Q: The target is the putative S-adenosyl-L-methionine-dependent methyltransferase TehB from Pseudomonadota: MNKATYFNEKYGMTVTHSAVVATVEEHGVKPTTALDLGCGQGRNALYLALNGFDVTACDYNPSGVSQLADLAAHENLPMNTLTYDMNQAQIQGEYGLMVATVVFMFLQRERVPAILADMQAHTVSGGYNLIVSAMDTADYPCHMPFSFTFKENELREYYADWEMVEYREEIGSMHARDANGNPVQLKFVTMLARKP

The starting nanobody, numbered sequentially along its chain, is: QVQLQESGGGLVQAGDSLRLSCAASGRTIEDFLMGWFRQAPGKEREFVAASYGISFYADSVKGRFTISRNNAKNTVYLQMNSLKPEDTAVYYCVAIDISGFDGDGTPSIIDYWGQGTQVTVSS

Folding the sequences together gives this model.
């Protein structure tokens, strides 16, 4: 069975984010302790657990966290789950891989520097941070009401002392359509960075 | 999939108040950033208010409009006070799925929109 689509096919869940799949399958990051920040229903956490990672999955919404814990238990997948508000910037423990996909857009802008510093401090030496988030750039302004978006090069600058295994700022899309019927476009940043 | 139905629009006088409702079905609004956009004739759709953990407002409506949720009724509200003729627009409810989907590696955001409700403010 394809691990990236197993839960989508069996339960109708959203497939694992392609950047998470690439981290494991293209960049060859080996099983280690992993923290999935803003895990939602667990599309990334469940995939990492299938690949042998020691996963802690957290989200500020306790209902989603409870449902993920039940599903992991049903599938006999070891997983730690907890309710956590990333705005607190108080990660417990240390991790070899931290994942935050499509979650920064909902964080308090004034807290983001502390949140990133906290993630960096609680990543082991040689460990990784994977971040995917929407951007607001001059060429692709973001008109969505996100509480936070990265500016051009901003995420790269936070990780200036880290090894950039992958870094892209690329055009993405929404379901919403413009006046001409084309998908509305905005930029996304995808970063996989390794701590020295 | 979520379906959104707005209600509560109408014709009012400047200075009046109006409350819009957005009833969601299919999924719980707890899974979404819920928001309101509006589109006046001949203009682009513009942001009004949104809620995900905390609430956000366009500068033009701060202090006059309040977004709120009732999770038990799966409904989001927009309380609009001190209405002005420039608030005249079709108001759309939006739900943005925080799980995202990029099946082929192209980044995307999954957003669902209601059909809109007309608000007309006469002077």
């Amino acid at each position: 069975m394809n691990k990236a689509t197993y839960f989508n096919e069996k339960y109708g869940m959203t497939v694992t984010h392609s950047a998470v799949v690439a981290t494991v399958e293209e960049h060859g990051v080996k099983p280690t302790t992993a923290l999935d920040l803003g895990c939602g229903q667990g599309r990334n956490a469940l995939y990492l657990a299938l690949n042998g990672f020691d996963v802690t999955a957290c989200d500020y919404n306790p209902s989603g966290v409870s449902q993920l814990a039940d599903l992991a238990a049903h599938e006999n997948l070891p997983m730690n789950t907890l309710t956590y508000d990333m705005n607190q910037a108080q990660i417990q423990g240390e991790y070899g891989l931290m994942v935050a996909t499509v979650v920064f857009m909902f964080l308090q802008r004034e807290r983001v520097p502390a949140i990133l510093a906290d993630m960096q401090a609680h990543t082991v030496s040689g460990g990784y941070n994977l971040i995917v988030s929407a951007m607001d750039t001059a060429d692709y302004p973001c008109h969505m009401p996100f509480s936070f978006t990265f500016k051009e090069n901003e995420l790269r600058e936070y990780y200036a002392d880290w090894e950039m295994v992958e870094y892209r700022e690329e055009i993405g899309s929404m379901h919403a359509r413009d006046a001409n019927g084309n998908p509305v476009q905005l930029k996304f940043v995808t970063m996989l960075a390794r701590k020295p | 999939q979520v379906q959104l139905q707005e209600s509560g629009g109408g014709l009012v006088q400047a200075g009046d108040s109006l409350r819009l409702s957005c009833a969601a079905s299919g999924r719980t609004i707890e899974d979404f950033l819920m928001g309101w956009f509006r589109q006046a004739p001949g203009k682009e759709r513009e942001f009004v208010a949104a809620s995900y953990g905390i609430s956000f407002y366009a500068d033009s409506v701060k202090g006059r409009f309040t977004i709120s949720r009732n999770n038990a009724k799966n409904t989001v509200y927009l309380q609009m006070n001190s209405l002005k003729p420039e608030d005249t627009a079709v108001y759309y409810c939006v739900a943005i799925d925080i799980s995202g989907f990029d099946g082929d590696g192209t980044p995307s955001i999954i957003d669902y929109w209601g059909q809109g409700t007309q608000v007309t403010v006469s002077s």

A: All structures and effects here are computed predictions, with no laboratory measurement behind them.

Q: Evaluate the effect of Y52W/G100Q on the nanobody's affinity.

A: Predicted affinity decreases. In the start, Y52 of CDR2 rests against target F106, while G100 of CDR3 has no steady partner. The variant cannot be placed confidently, so contacts cannot show which enlargement is responsible.

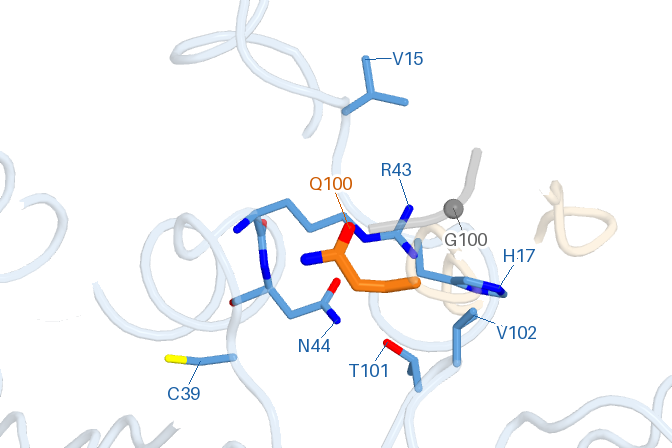
G100Q laid onto the earlier pose near target H17, R43 and V102, with the old side chain gray, the new one orange and target residues blue. In every panel, a dashed line is a polar contact in that particular model; only those that persist from model to model count as bonds in the text.

Q: Is binding enhanced by F101Y, in CDR3?

A: No, predicted binding is essentially unaltered. F101 only grazes target R43, and tyrosine, despite its added hydroxyl, finds no lasting contact. The start remains the incumbent.

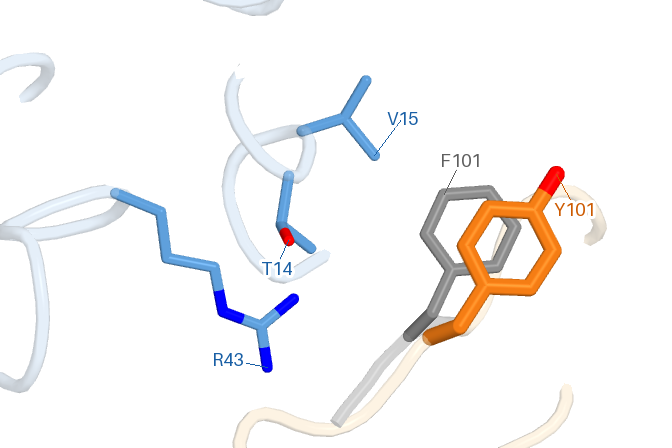
F101Y near target T14, V15 and R43.

Q: Any binding benefit from G53M, in CDR2?

A: Yes, a predicted benefit. Glycine merely brushes target Y60, whereas methionine lies against Y60, F106 and L107. Its flexible, nonpolar side chain probably fills hydrophobic space that glycine leaves empty. Binder L33 and F56 also gain contact with target P145. This variant becomes the incumbent.

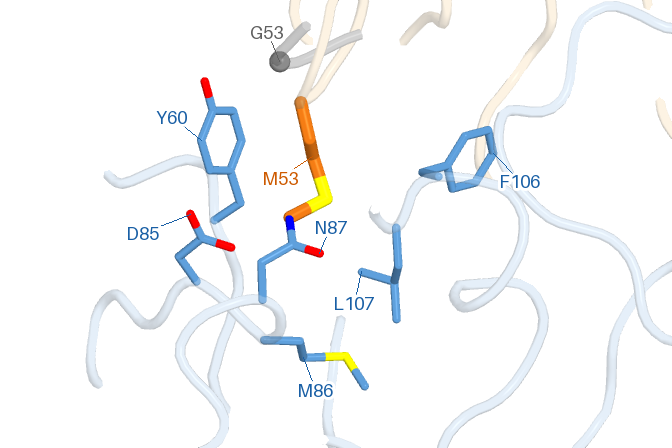
G53M beside target Y60, F106 and L107.

Q: Does Y52K/F101Y show enhanced affinity over the incumbent?

A: Yes, modelled affinity is enhanced. K52 keeps the contact with target F106 and adds packing and a backbone hydrogen bond to Y60. Y101 now settles against target V102, G172 and F188, its backbone bonding to R43. F101Y was neutral in the start, so the gain may come from lysine or from the combination. Both mutations carry forward.

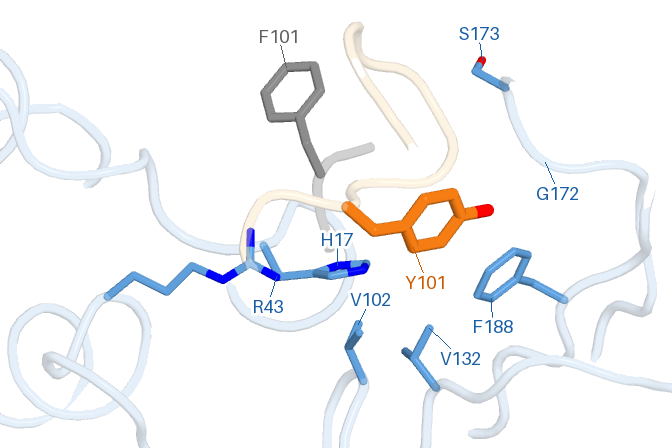
F101Y among target R43, V102, G172 and F188.

Q: Evaluate the effect of T106D/D111M, both in CDR3.

A: There is no discernible effect on predicted affinity. Where T106 had no steady partner, aspartate hydrogen-bonds to target H17 and the S173 backbone. Binder position 111 trades target A176 for M144 and D178. However, binder I98 loses target V102 and M105, and binder S99 its bond to R43, so gains and losses may cancel. The incumbent stays.

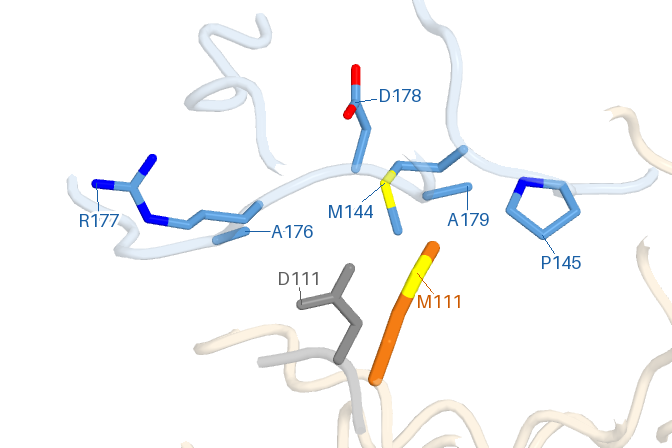
D111M near target M144, A176 and D178.

Q: Is binding enhanced by K52N?

A: No, predicted binding is greatly diminished. Asparagine still touches target F106 and adds a hydrogen bond to Y60, but no longer packs against Y60. Lysine's long carbon chain may suit this aromatic surface better than a short amide does.

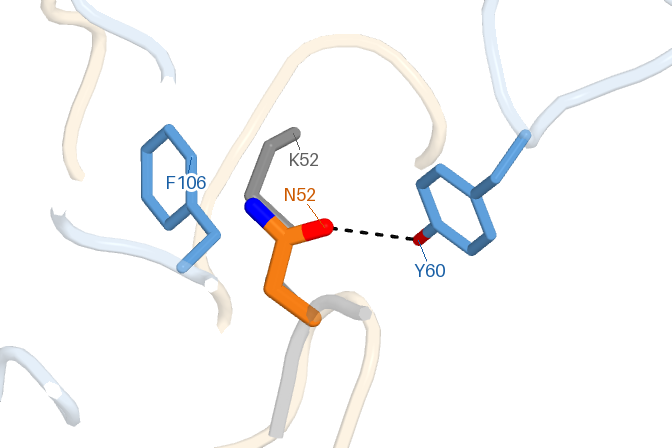
K52N beside target Y60 and F106.

Q: Any binding benefit from M53L/I109N?

A: None; it is a large predicted liability. Leucine retains target Y60 and F106 but misses L107. In CDR3, asparagine gives up isoleucine's nonpolar contacts with target M174 and F188, touching H175 instead, and its backbone pairing shifts from H175 to S173. Either loss of hydrophobic packing could be responsible.

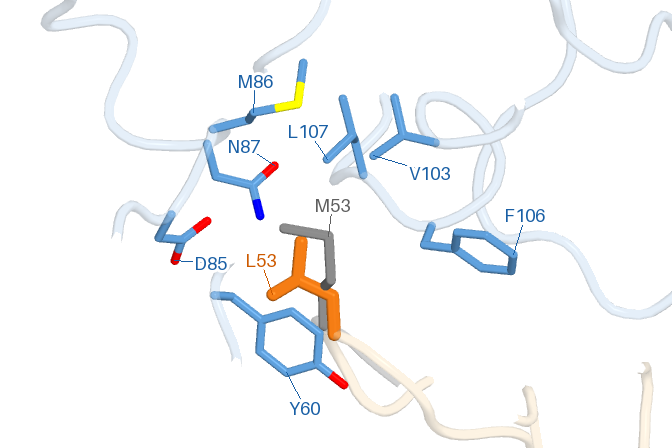
M53L near target Y60, F106 and L107.

Q: Does M53G show enhanced affinity over the incumbent?

A: No, computed affinity is sharply diminished. Glycine makes a backbone bond to target Y60, but methionine's packing on Y60, F106 and L107 disappears. Binder I54 moves onto the latter two, apparently without compensating. This reversal supports the value of methionine's side chain.

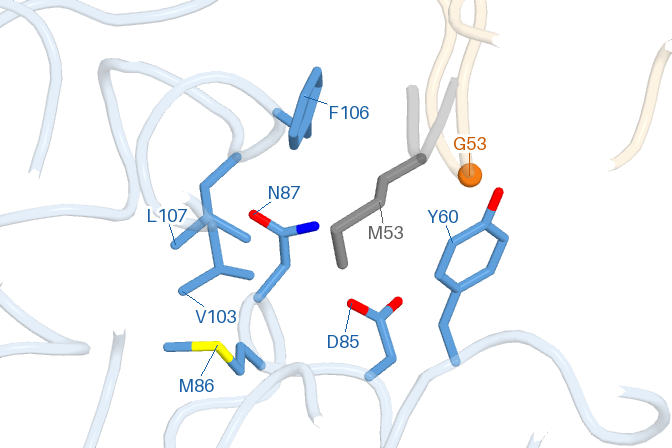
M53G near target Y60, F106 and L107.

Q: Evaluate the effect of F56I/D111M.

A: Predicted affinity increases. In CDR2, I56 keeps phenylalanine's contacts with target F146 and S147 and adds P145. M111 leaves target A176 for M144, a plausible nonpolar partner, and D178. Framework residues F37 and E44 also reach target A179 and N180. Neither mutation appears alone, so the credit cannot be divided. This is the new incumbent.

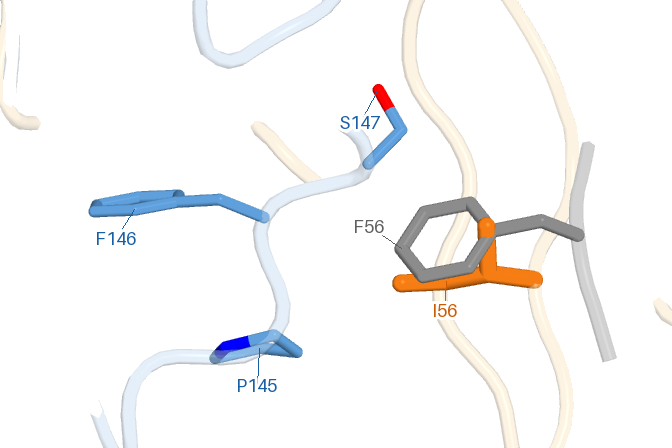
F56I against target P145, F146 and S147.

Q: Is binding enhanced by D104S, in CDR3?

A: No, it is essentially unaltered in the prediction. Aspartate only skims target S173, and serine skims S173 and S18. Binder D102 rearranges its bonding to S18 at no evident cost. The charge at 104 seems dispensable, and the incumbent stands.

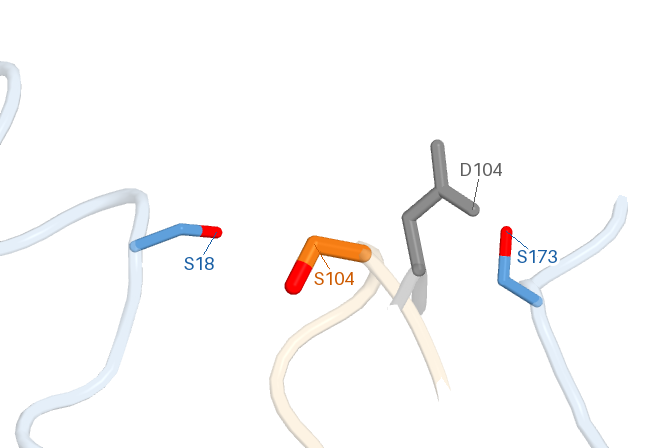
D104S near target S18 and S173.

Q: Any binding benefit from M53W?

A: No benefit and no harm are predicted. Tryptophan keeps target Y60, F106 and L107, drops D85, and reaches G38, M86 and V103. Meanwhile, binder K52 loses its hold on Y60. The pocket seems to accept a bigger hydrophobic group, perhaps at that neighbor's expense. Methionine stays.

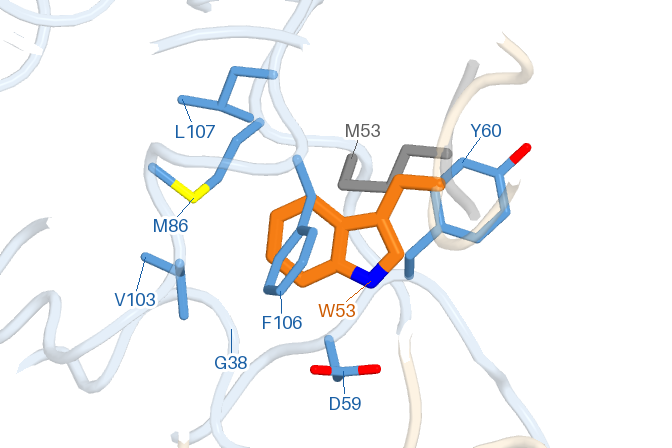
M53W among target Y60, M86, V103, F106 and L107.

Q: Does G100S/D102P show enhanced affinity over the incumbent?

A: No, predicted affinity is diminished. Serine gains a hydrogen bond to target R43, but binder S99 and Y101 lose theirs. D102 had touched target H17 and S18 and hydrogen-bonded to S18; proline only grazes V15. Proline's rigidity and missing carboxylate may unsettle CDR3, though serine could contribute.

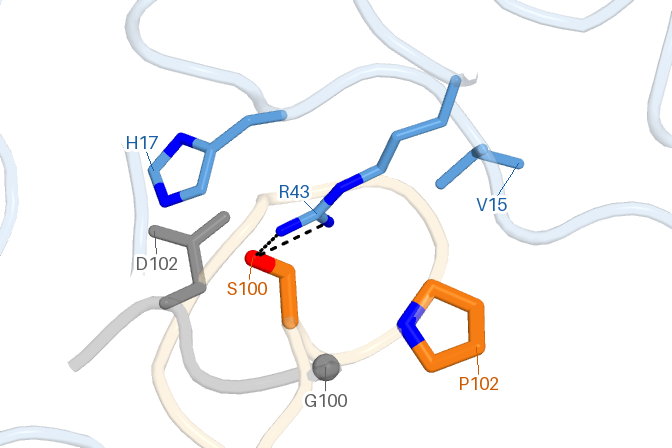
G100S/D102P near target V15, H17 and R43, with the old binder laid onto the new pose.

Q: Evaluate the effect of G100A.

A: Computed affinity shows no discernible change. Glycine is only in passing contact with target T14 and R43, and alanine has no steady partner. An extra methyl group appears tolerated but is not adopted.

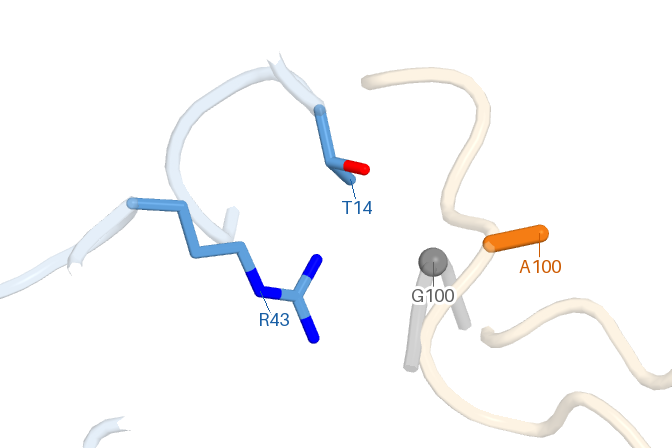
G100A near target T14 and R43.

Q: Is binding enhanced by I96S/Y101H, both in CDR3?

A: No, modelled binding is much diminished. I96 lies against target M144 and P145, while serine scarcely reaches M144. Histidine touches target H17, abandoning tyrosine's seat on V102, G172, M174 and F188 and the backbone bond to R43. Both mutations remove packing from largely nonpolar surfaces, so either may matter.

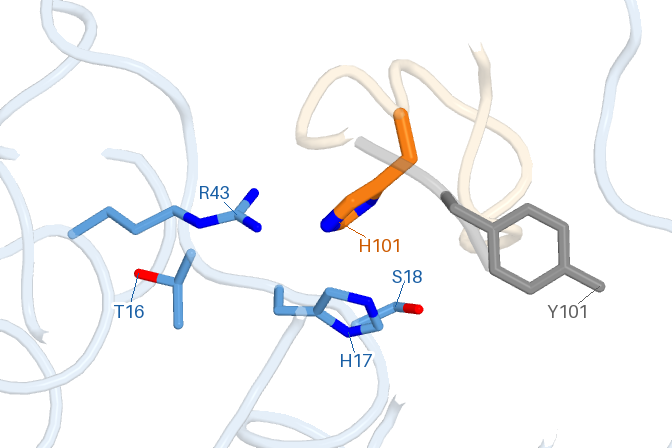
Y101H near target H17, S18 and R43, with the old binder laid onto the new pose.

Q: Any binding benefit from K52W?

A: None; the prediction makes it a severe liability. Tryptophan still contacts target Y60 and F106, with a different hydrogen bond to Y60 replacing the backbone one. Farther away, binder D102 loses target H17 and its bonds to S18. The bulky ring may shift the binder, but the local contacts hardly explain so large a drop.

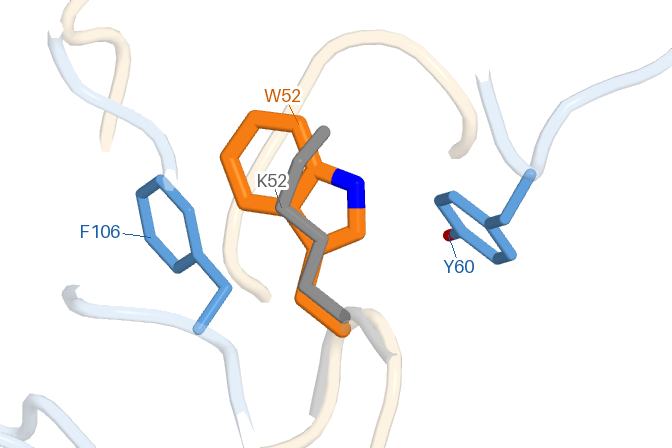
K52W beside target Y60 and F106.

Q: Does M53N/G103S show enhanced affinity over the incumbent?

A: No, expected affinity is diminished. The shorter, polar asparagine keeps target Y60 and F106 but loses D85 and L107. In CDR3, serine forfeits glycine's backbone bonds to target S173, perhaps because the loop needs glycine's flexibility. The two effects cannot be separated.

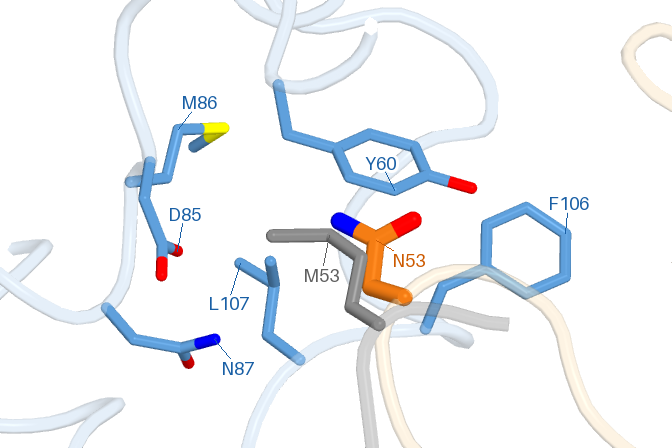
M53N near target Y60, D85, F106 and L107.

Q: Evaluate the effect of G100N.

A: No effect on predicted affinity is discernible. Glycine grazes target T14 and R43, and asparagine only T14. Some contacts shift elsewhere, but the amide finds no firm partner, and the incumbent is unchanged.

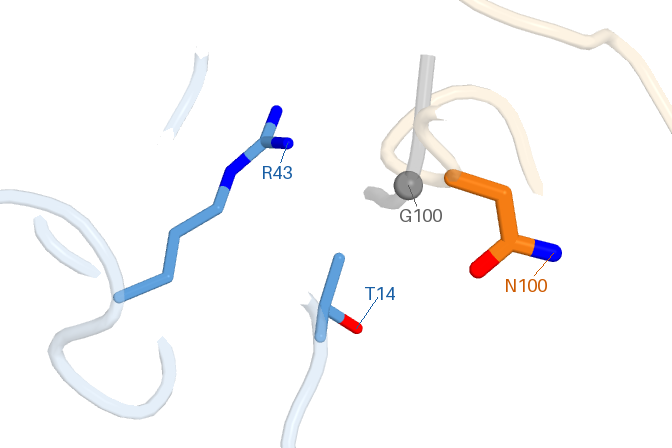
G100N near target T14 and R43.

Q: Which design is best overall?

A: The one carrying Y52K/G53M/F56I/F101Y/D111M, which has a confidently modelled interface and is predicted to bind far better than the start: QVQLQESGGGLVQAGDSLRLSCAASGRTIEDFLMGWFRQAPGKEREFVAASKMISIYADSVKGRFTISRNNAKNTVYLQMNSLKPEDTAVYYCVAIDISGYDGDGTPSIIMYWGQGTQVTVSS

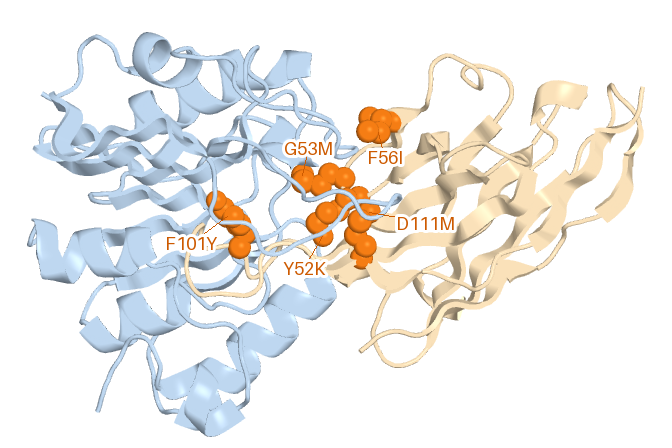
The final complex, with the target pale blue, the binder pale orange and side chains that differ from the start as orange spheres.

Q: What does this target want from a binder?

A: The predictions favor hydrophobic packing supported by backbone hydrogen bonds. The clearest case is binder position 53, where a long or large nonpolar side chain, methionine or tryptophan, reaches target Y60, F106 and L107. Beside it, slender lysine is preferred at 52. Nonpolar L33, I56, I96, I98, I109 and M111 cover target F106, the M144 to S147 loop and M174. Toward the tip of CDR3, the favored design has aromatic Y101 against target V102 and F188, D102 bonding to S18, and G103 pairing with S173, though these roles are inferred from combined mutations.

The predictions argue against glycine at 53 and asparagine or tryptophan at 52. Less certainly, they disfavor leucine or asparagine at 53, polar replacements at 96 and 109, histidine at 101, proline at 102 and serine at 103. Alanine or asparagine at 100 and serine at 104 are tolerated without gain. An added hydrogen bond brings no predicted benefit in these variants when existing packing is lost along the way.